A phenylalanine offers the only aromatic ring in this site on a putative Fe-Mo cluster-binding NifX family protein from Spirochaetaceae. The rest of the site combines helical surface with a glycine-rich loop.

Target sequence: MNIAFCSTGCDLNSSVDERFGRTTNFLIYKTETGETTCIENRARTAKGGAGALAVQQLVDNNVSVIIAPEVGPQAMDALKKFNITAYNQQGASTVKEALDLWKEEKLSLIEEPGNKGLHKA

Starting 79-residue minibinder: SDEAVEFARATMEEMIDYQLDIIKEQKERATSKKKLARLEEQAKEAEKLAKKIEKVDSEKKLWEMFIAFMKYHAEKRKQ

A model of the two together, with the target as the first chain:
């Protein structure tokens, strides 16, 4: 499967970006091979709708999982409609750290507060 | 509100323009007539959508049309 990260650069040692829709790059990790693909985020300079445009790029690249800082409501709606699971990158500093945390099942899902079966907050 | 509708329309116009730019780049790299024809069809559908959204006065409808647009392009990439 393809896992996307919000990244300031194009390798696993790059810092995670602080924004989803305006991230510098999406770094895509293919779990079957360990290979990465770096996609320059064309939504970074959008005047509006950057989150939705970012999701369009993820869909176009067959992403099934996105690890991100936070996601706006329109982007979240699109992610759900395309069955892209979103995890919070939390305190990870690098893409590699975020990937390791995801592999260890230590990242929290990003979802609306209405997910009653799994959510205590 | 009229402001929310215009914001959604402008956002969708920008997203359509973005997809047209991607299609243009893909056409420059295309090596077969079949792929080029598919890309031209996709560009025509995007341009047609840009005209349709000019007449839409509902924010909800505009976002529904956006999701359909994304599904269309995802299906075309499966070949």
């Amino acid at each position: 499967m393809n896992i996307a990260f919000c990244s300031t650069g194009c390798d696993l040692n790059s810092s995670v970006d602080e924004r989803f829709g305006r991230t510098t790059n999406f770094l895509i990790y293919k779990t079957e091979t360990g290979e990465t693909t770096c996609i320059e985020n064309r939504a970074r300079t959008a005047k509006g709708g950057a989150g939705a445009l970012a999701v369009q790029q993820l869909v176009d690249n067959n992403v099934s999982v996105i690890i991100a800082p936070e996601v706006g409501p329109q982007a979240m709606d699109a992610l759900k409609k395309f069955n892209i699971t979103a995890y919070n990158q939390q305190g990870a500093s690098t893409v590699k750290e975020a990937l390791d945390l995801w592999k260890e099942e230590k990242l929290s899902l990003i979802e609306e507060p209405g997910n009653k079966g799994l959510h205590k907050a | 509100s009229d402001e929310a509708v215009e914001f959604a329309r402008a956002t969708m116009e920008e997203m359509i323009d973005y997809q047209l730019d991607i299609i243009k780049e893909q056409k420059e790299r295309a090596t077969s007539k079949k792929k080029l024809a598919r890309l031209e069809e996709q560009a025509k559908e995007a341009e047609k959508l840009a005209k349709k959204i000019e007449k839409v006065d509902s924010e909800k409808k505009l976002w529904e049309m956006f999701i359909a647009f994304m599904k269309y392009h995802a299906e075309k990439r499966k070949q």

All structures and outcomes here are computed, and none is confirmed by experiment. Each variant is built on, and compared with, the best design so far, called the parent sequence.

## Variant 1

What do Y18L, F66E and I67E do to the binder?

Prediction: The modelled interaction gets weaker. In the parent sequence, Y18 on helix 1 lies against target R42, L53 and Q57. On helix 3, F66 meets target A52, and I67 meets target A78, K81 and F82. The variant has no reliable pose, perhaps because two carboxylates replace nonpolar contacts.

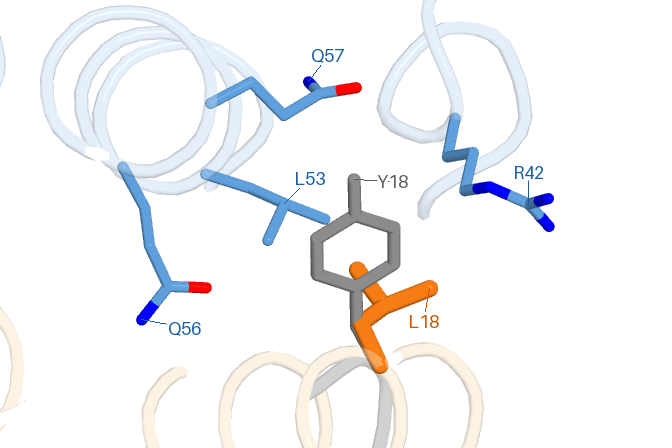
Y18L overlaid on the parent pose, with the old side chain gray, the new one orange, and target R42, L53, Q56 and Q57 blue. Throughout, dashed lines are the polar contacts of just the one model drawn; the text counts only contacts that most of the models share.

## Variant 2

How does Y18R fare alone?

Prediction: It ranks worse. Arginine replaces the ring beside target R42 with a like charge, so repulsion is plausible, although the new contacts are uncertain.

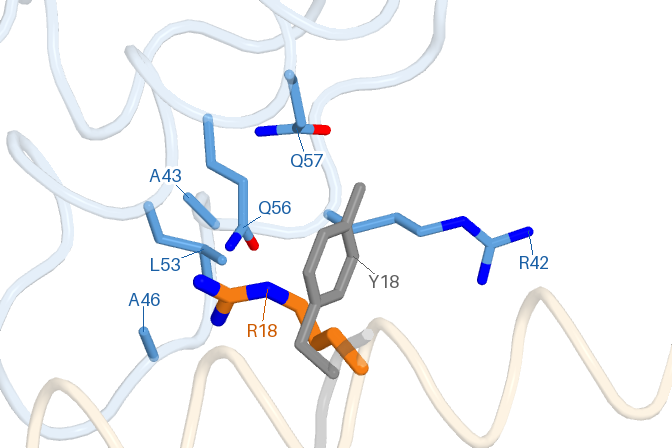
Y18R overlaid on the parent pose, near target R42, L53 and Q57.

## Variant 3

What follows from W63S and K71I?

Prediction: The pair underperforms in silico. Originally, W63 rests on target A52 and Q74, and K71 on target F82. Losing the broad indole may cost packing, but neither mutation is isolated and the pose is unresolved.

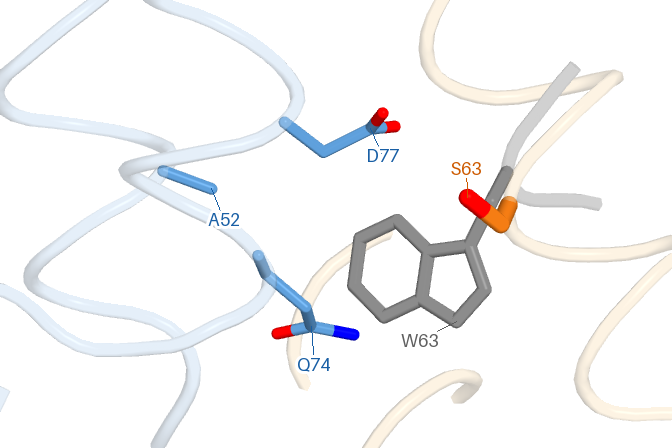
W63S with target A52, Q74 and D77.

## Variant 4

How do Y18N, E25Y and R77K compare?

Prediction: They score below the parent sequence. The Y18 ring goes, as does the E25 charge that pairs with target R42. Lysine may also fail to reproduce R77's hydrogen bond to the target D60 backbone. No dependable pose distinguishes these explanations.

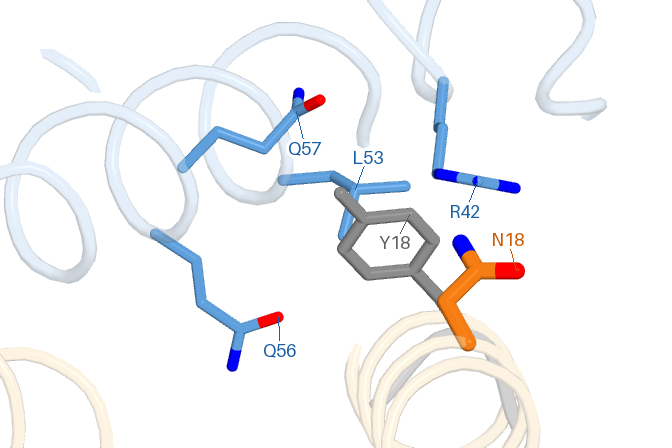
Y18N overlaid on the parent pose, near target R42, L53 and Q57.

## Variant 5

What happens with M15E, E25Q and F66L?

Prediction: Predicted affinity decreases. M15 normally covers target A52 and L53, nonpolar partners that probably suit glutamate poorly. E25Q also removes the charge facing target R42. The variant's placement is uncertain.

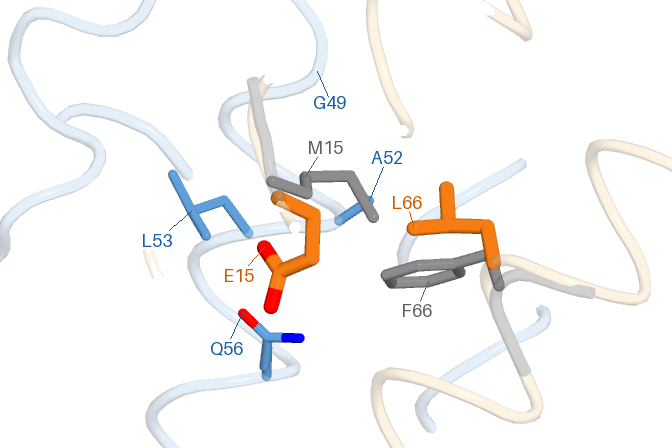
M15E and F66L overlaid on the parent pose, near target A52 and L53.

## Variant 6

Where do E14N, I67V and M70Q rank?

Prediction: They rank worse. In the parent sequence, E14 hydrogen-bonds to the target K47 backbone, while M70 nestles among target V55, Q56, V59 and F82. A polar amide may fit that mostly hydrophobic patch badly, though no trustworthy pose emerges.

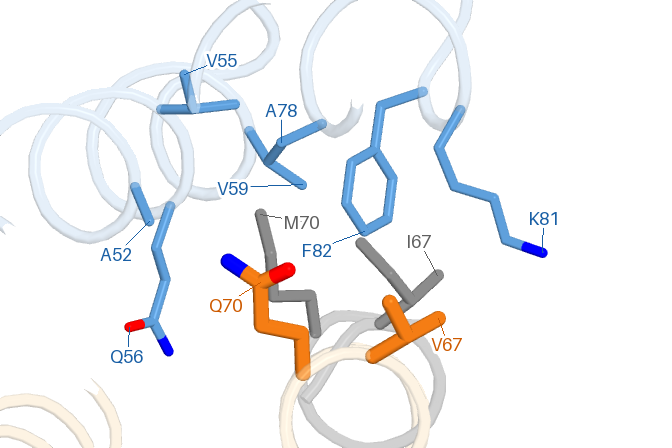
M70Q and I67V with target V55, V59, A78 and F82.

## Variant 7

What does I67V do by itself?

Prediction: The modelled interaction weakens. Valine is just one carbon smaller, yet the binder can no longer be placed reliably. Isoleucine's reach toward target A78, K81 and F82 appears to matter.

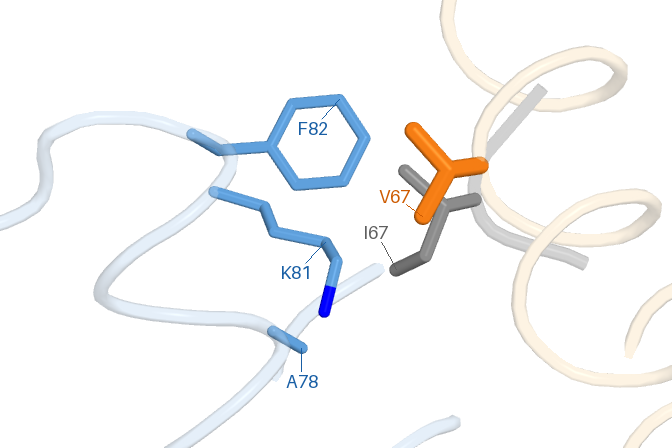
I67V with target A78, K81 and F82.

## Variant 8

What comes of E14A, I22M and E25I?

Prediction: This variant underperforms in silico. I22 has no consistent target partner, but E14 meets target A46 and K47, and E25 pairs with target R42. Removing both acids may loosen the hold on this loop; the resulting contacts are unknown.

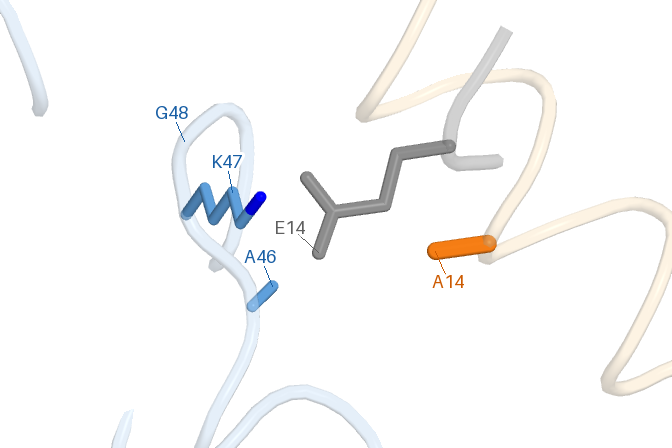
E14A with target A46, K47 and G48.

## Variant 9

How does the binder respond to M15Q, E25D and F66Y?

Prediction: Its predicted affinity falls. Two side chains beside target A52 become more polar, and the acid facing target R42 shortens. Any of these could contribute, and the pose is too uncertain to say which.

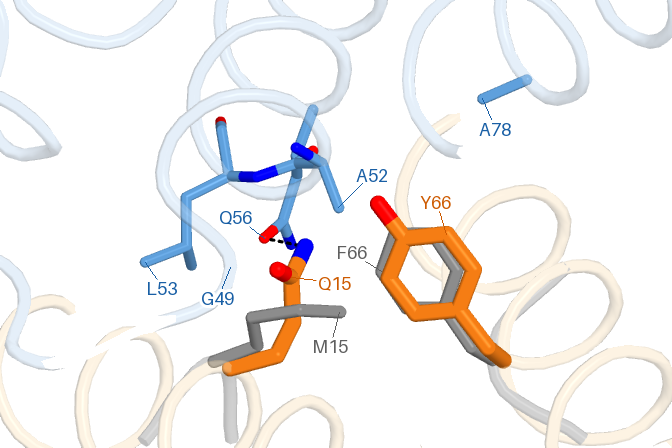
M15Q and F66Y with target A52, L53 and Q56.

## Variant 10

What is the effect of M12F with F66M?

Prediction: The modelled interaction gets stronger, and both mutations enter the parent sequence. Neither new side chain contacts the target consistently, so position 66 gives up its packing on target A52. Binder Q19 gains a hydrogen bond to target Q56, while M15 and M70 lose target A52 and V59, respectively. The benefit may be indirect, through altered packing of the binder's helices.

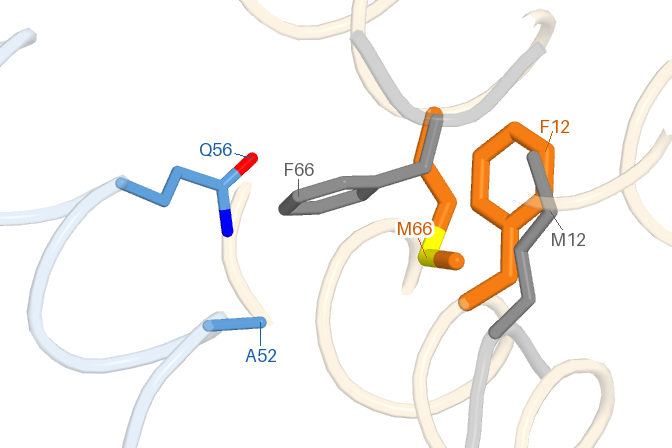
F66M and M12F with target A52 and Q56.

## Variant 11

How do E59S and W63I perform?

Prediction: They score below the parent sequence. W63 spans target Q74, D77 and A78 and hydrogen-bonds to D77, whereas isoleucine only grazes Q74. The bond from Q19 to target Q56 also disappears. Since E59 has little contact to lose, the missing indole is the likelier cause.

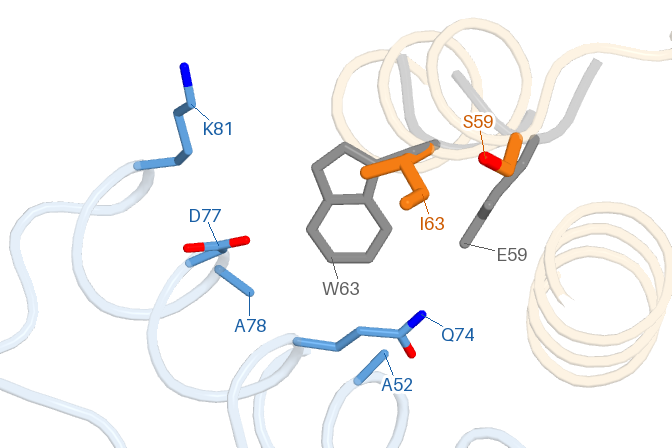
W63I and E59S with target Q74, D77 and A78.

## Variant 12

What does M70I change?

Prediction: Predicted affinity increases, and the mutation is kept. Isoleucine retains target Q56 and F82 while exchanging V55 for V59. Binder M15 regains target A52, and T11 hydrogen-bonds to the target G49 backbone, although Y18 and Q19 lose hydrogen bonds. A branched, less flexible side chain may seat better on this patch.

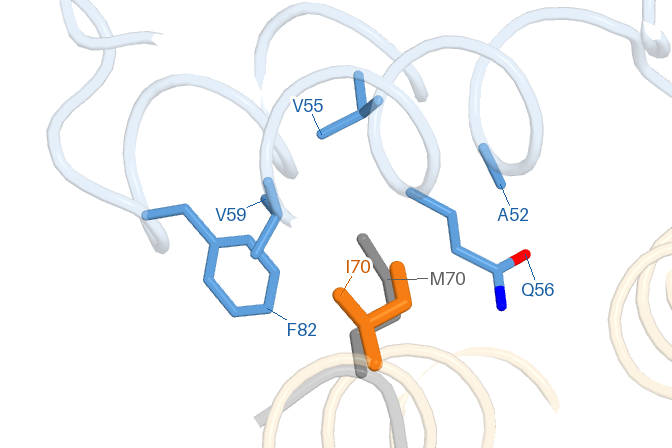
M70I with target V55, Q56, V59 and F82.

## Variant 13

Where do E13R, Q19F and K71E leave the design?

Prediction: It ranks far worse. Neither R13 nor F19 holds a target contact, and E71 still leans on target F82. Binder H73 gains a hydrogen bond to target Q56, but W63 loses its bond to target D77 and M15 leaves target A52. These shifts do not single out one mutation.

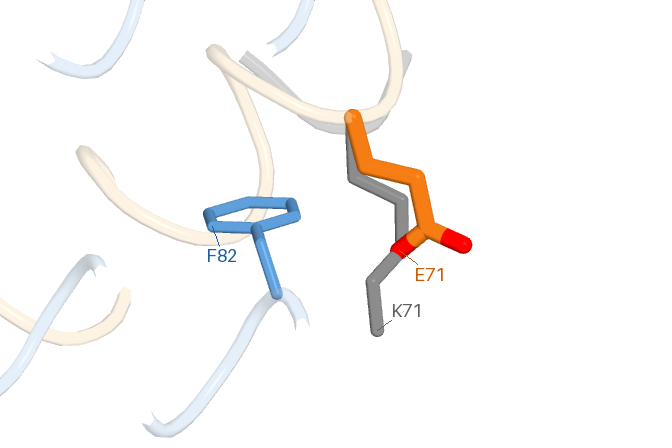
K71E with target F82.

## Variant 14

What results from Y18S and Q19E?

Prediction: The modelled interaction gets much weaker. Serine hydrogen-bonds to target R42 but abandons the ring's packing on target L53, Q56 and Q57, a likely source of the loss. E19 merely brushes target Q56, and binder D21 loses its salt bridge to target R42.

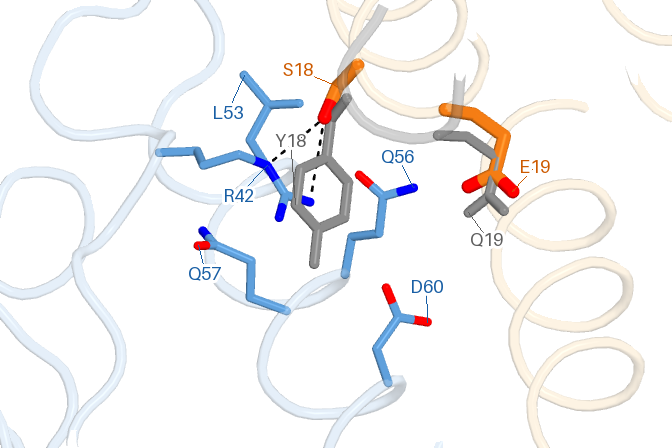
Y18S and Q19E with target R42, L53, Q56 and Q57.

## Variant 15

How do D21W, M66V and I70H fare together?

Prediction: They score far below the parent sequence. D21W removes the charge paired with target R42, while I70H brings a polar ring to the position facing target V59 and F82. Both seem costlier than changing M66, which only skims target A52, but no reliable pose confirms this.

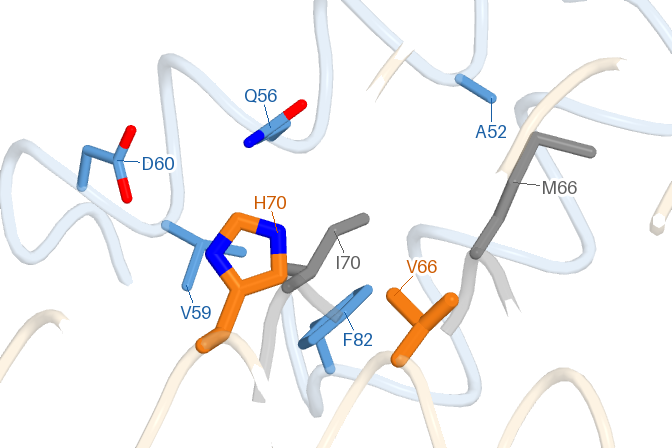
I70H and M66V with target A52, V59 and F82.

## Variant 16

What happens with Y18F alone?

Prediction: Predicted affinity decreases sharply. Without its hydroxyl, the ring keeps target R42 and L53 but trades Q56 and Q57 for A43. Binder T11 also loses its bond to target G49. The hydroxyl may help orient the ring toward the polar glutamines.

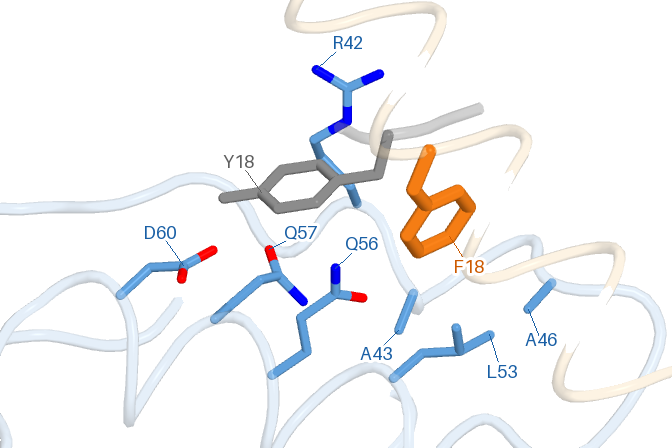
Y18F with target R42, A43, L53, Q56 and Q57.

## Variant 17

What do F7A, K71E and A74K produce?

Prediction: They outperform the parent sequence by a wide margin in silico, and all are kept. A7 meets target K47 in place of the ring's contacts with G48 and G49, and binder T11 shifts its hydrogen bond to the target G48 backbone. E71 adds a salt bridge to target K81, while the longer K74 reaches across target V59 and F82. K71E also occurs in variant 13, without that bridge, so its value probably depends on context.

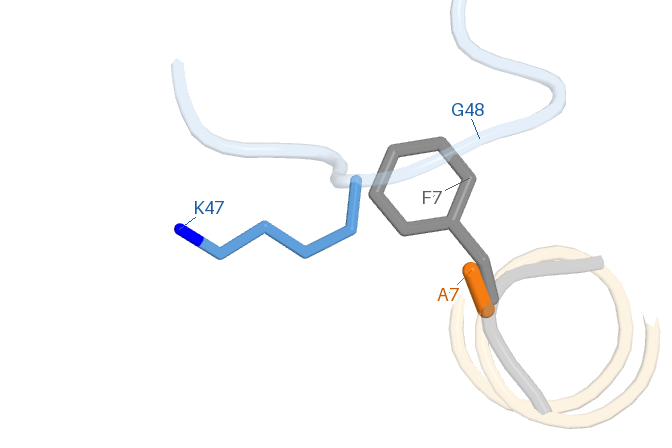
F7A near target K47 and G48, with the old binder overlaid on the new pose.

## What the predictions favor

Variant 17 is the best design overall and ranks far better than the start. It carries F7A, M12F, F66M, M70I, K71E and A74K.

Final sequence: SDEAVEAARATFEEMIDYQLDIIKEQKERATSKKKLARLEEQAKEAEKLAKKIEKVDSEKKLWEMMIAFIEYHKEKRKQ

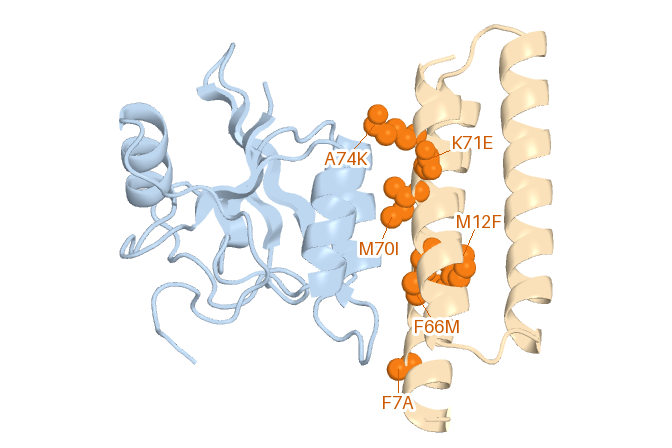
The final complex, with the target pale blue, the binder pale orange and side chains that differ from the start as orange spheres.

On binder helix 3, the predictions favor nonpolar packing around target F82. Single mutations support isoleucine over valine at 67 and over methionine at 70. Combined mutations suggest keeping tryptophan at 63, with an acid at 71 facing target K81 and a long side chain at 74. Binder R77 supplies a positive partner for target D60.

On helix 1, tyrosine is clearly preferred at 18. The best model also places a small residue at 7 and a hydrogen-bonding T11 by the target's glycine-rich loop, nonpolar M15 over target A52 and L53, and acidic E14 and D21 beside target R42.

The predictions argue against replacing Y18, even with phenylalanine, or shortening I67. More tentatively, they discourage shrinking W63, putting polar groups at binder positions 15, 66, 67 or 70, and removing acids near target R42.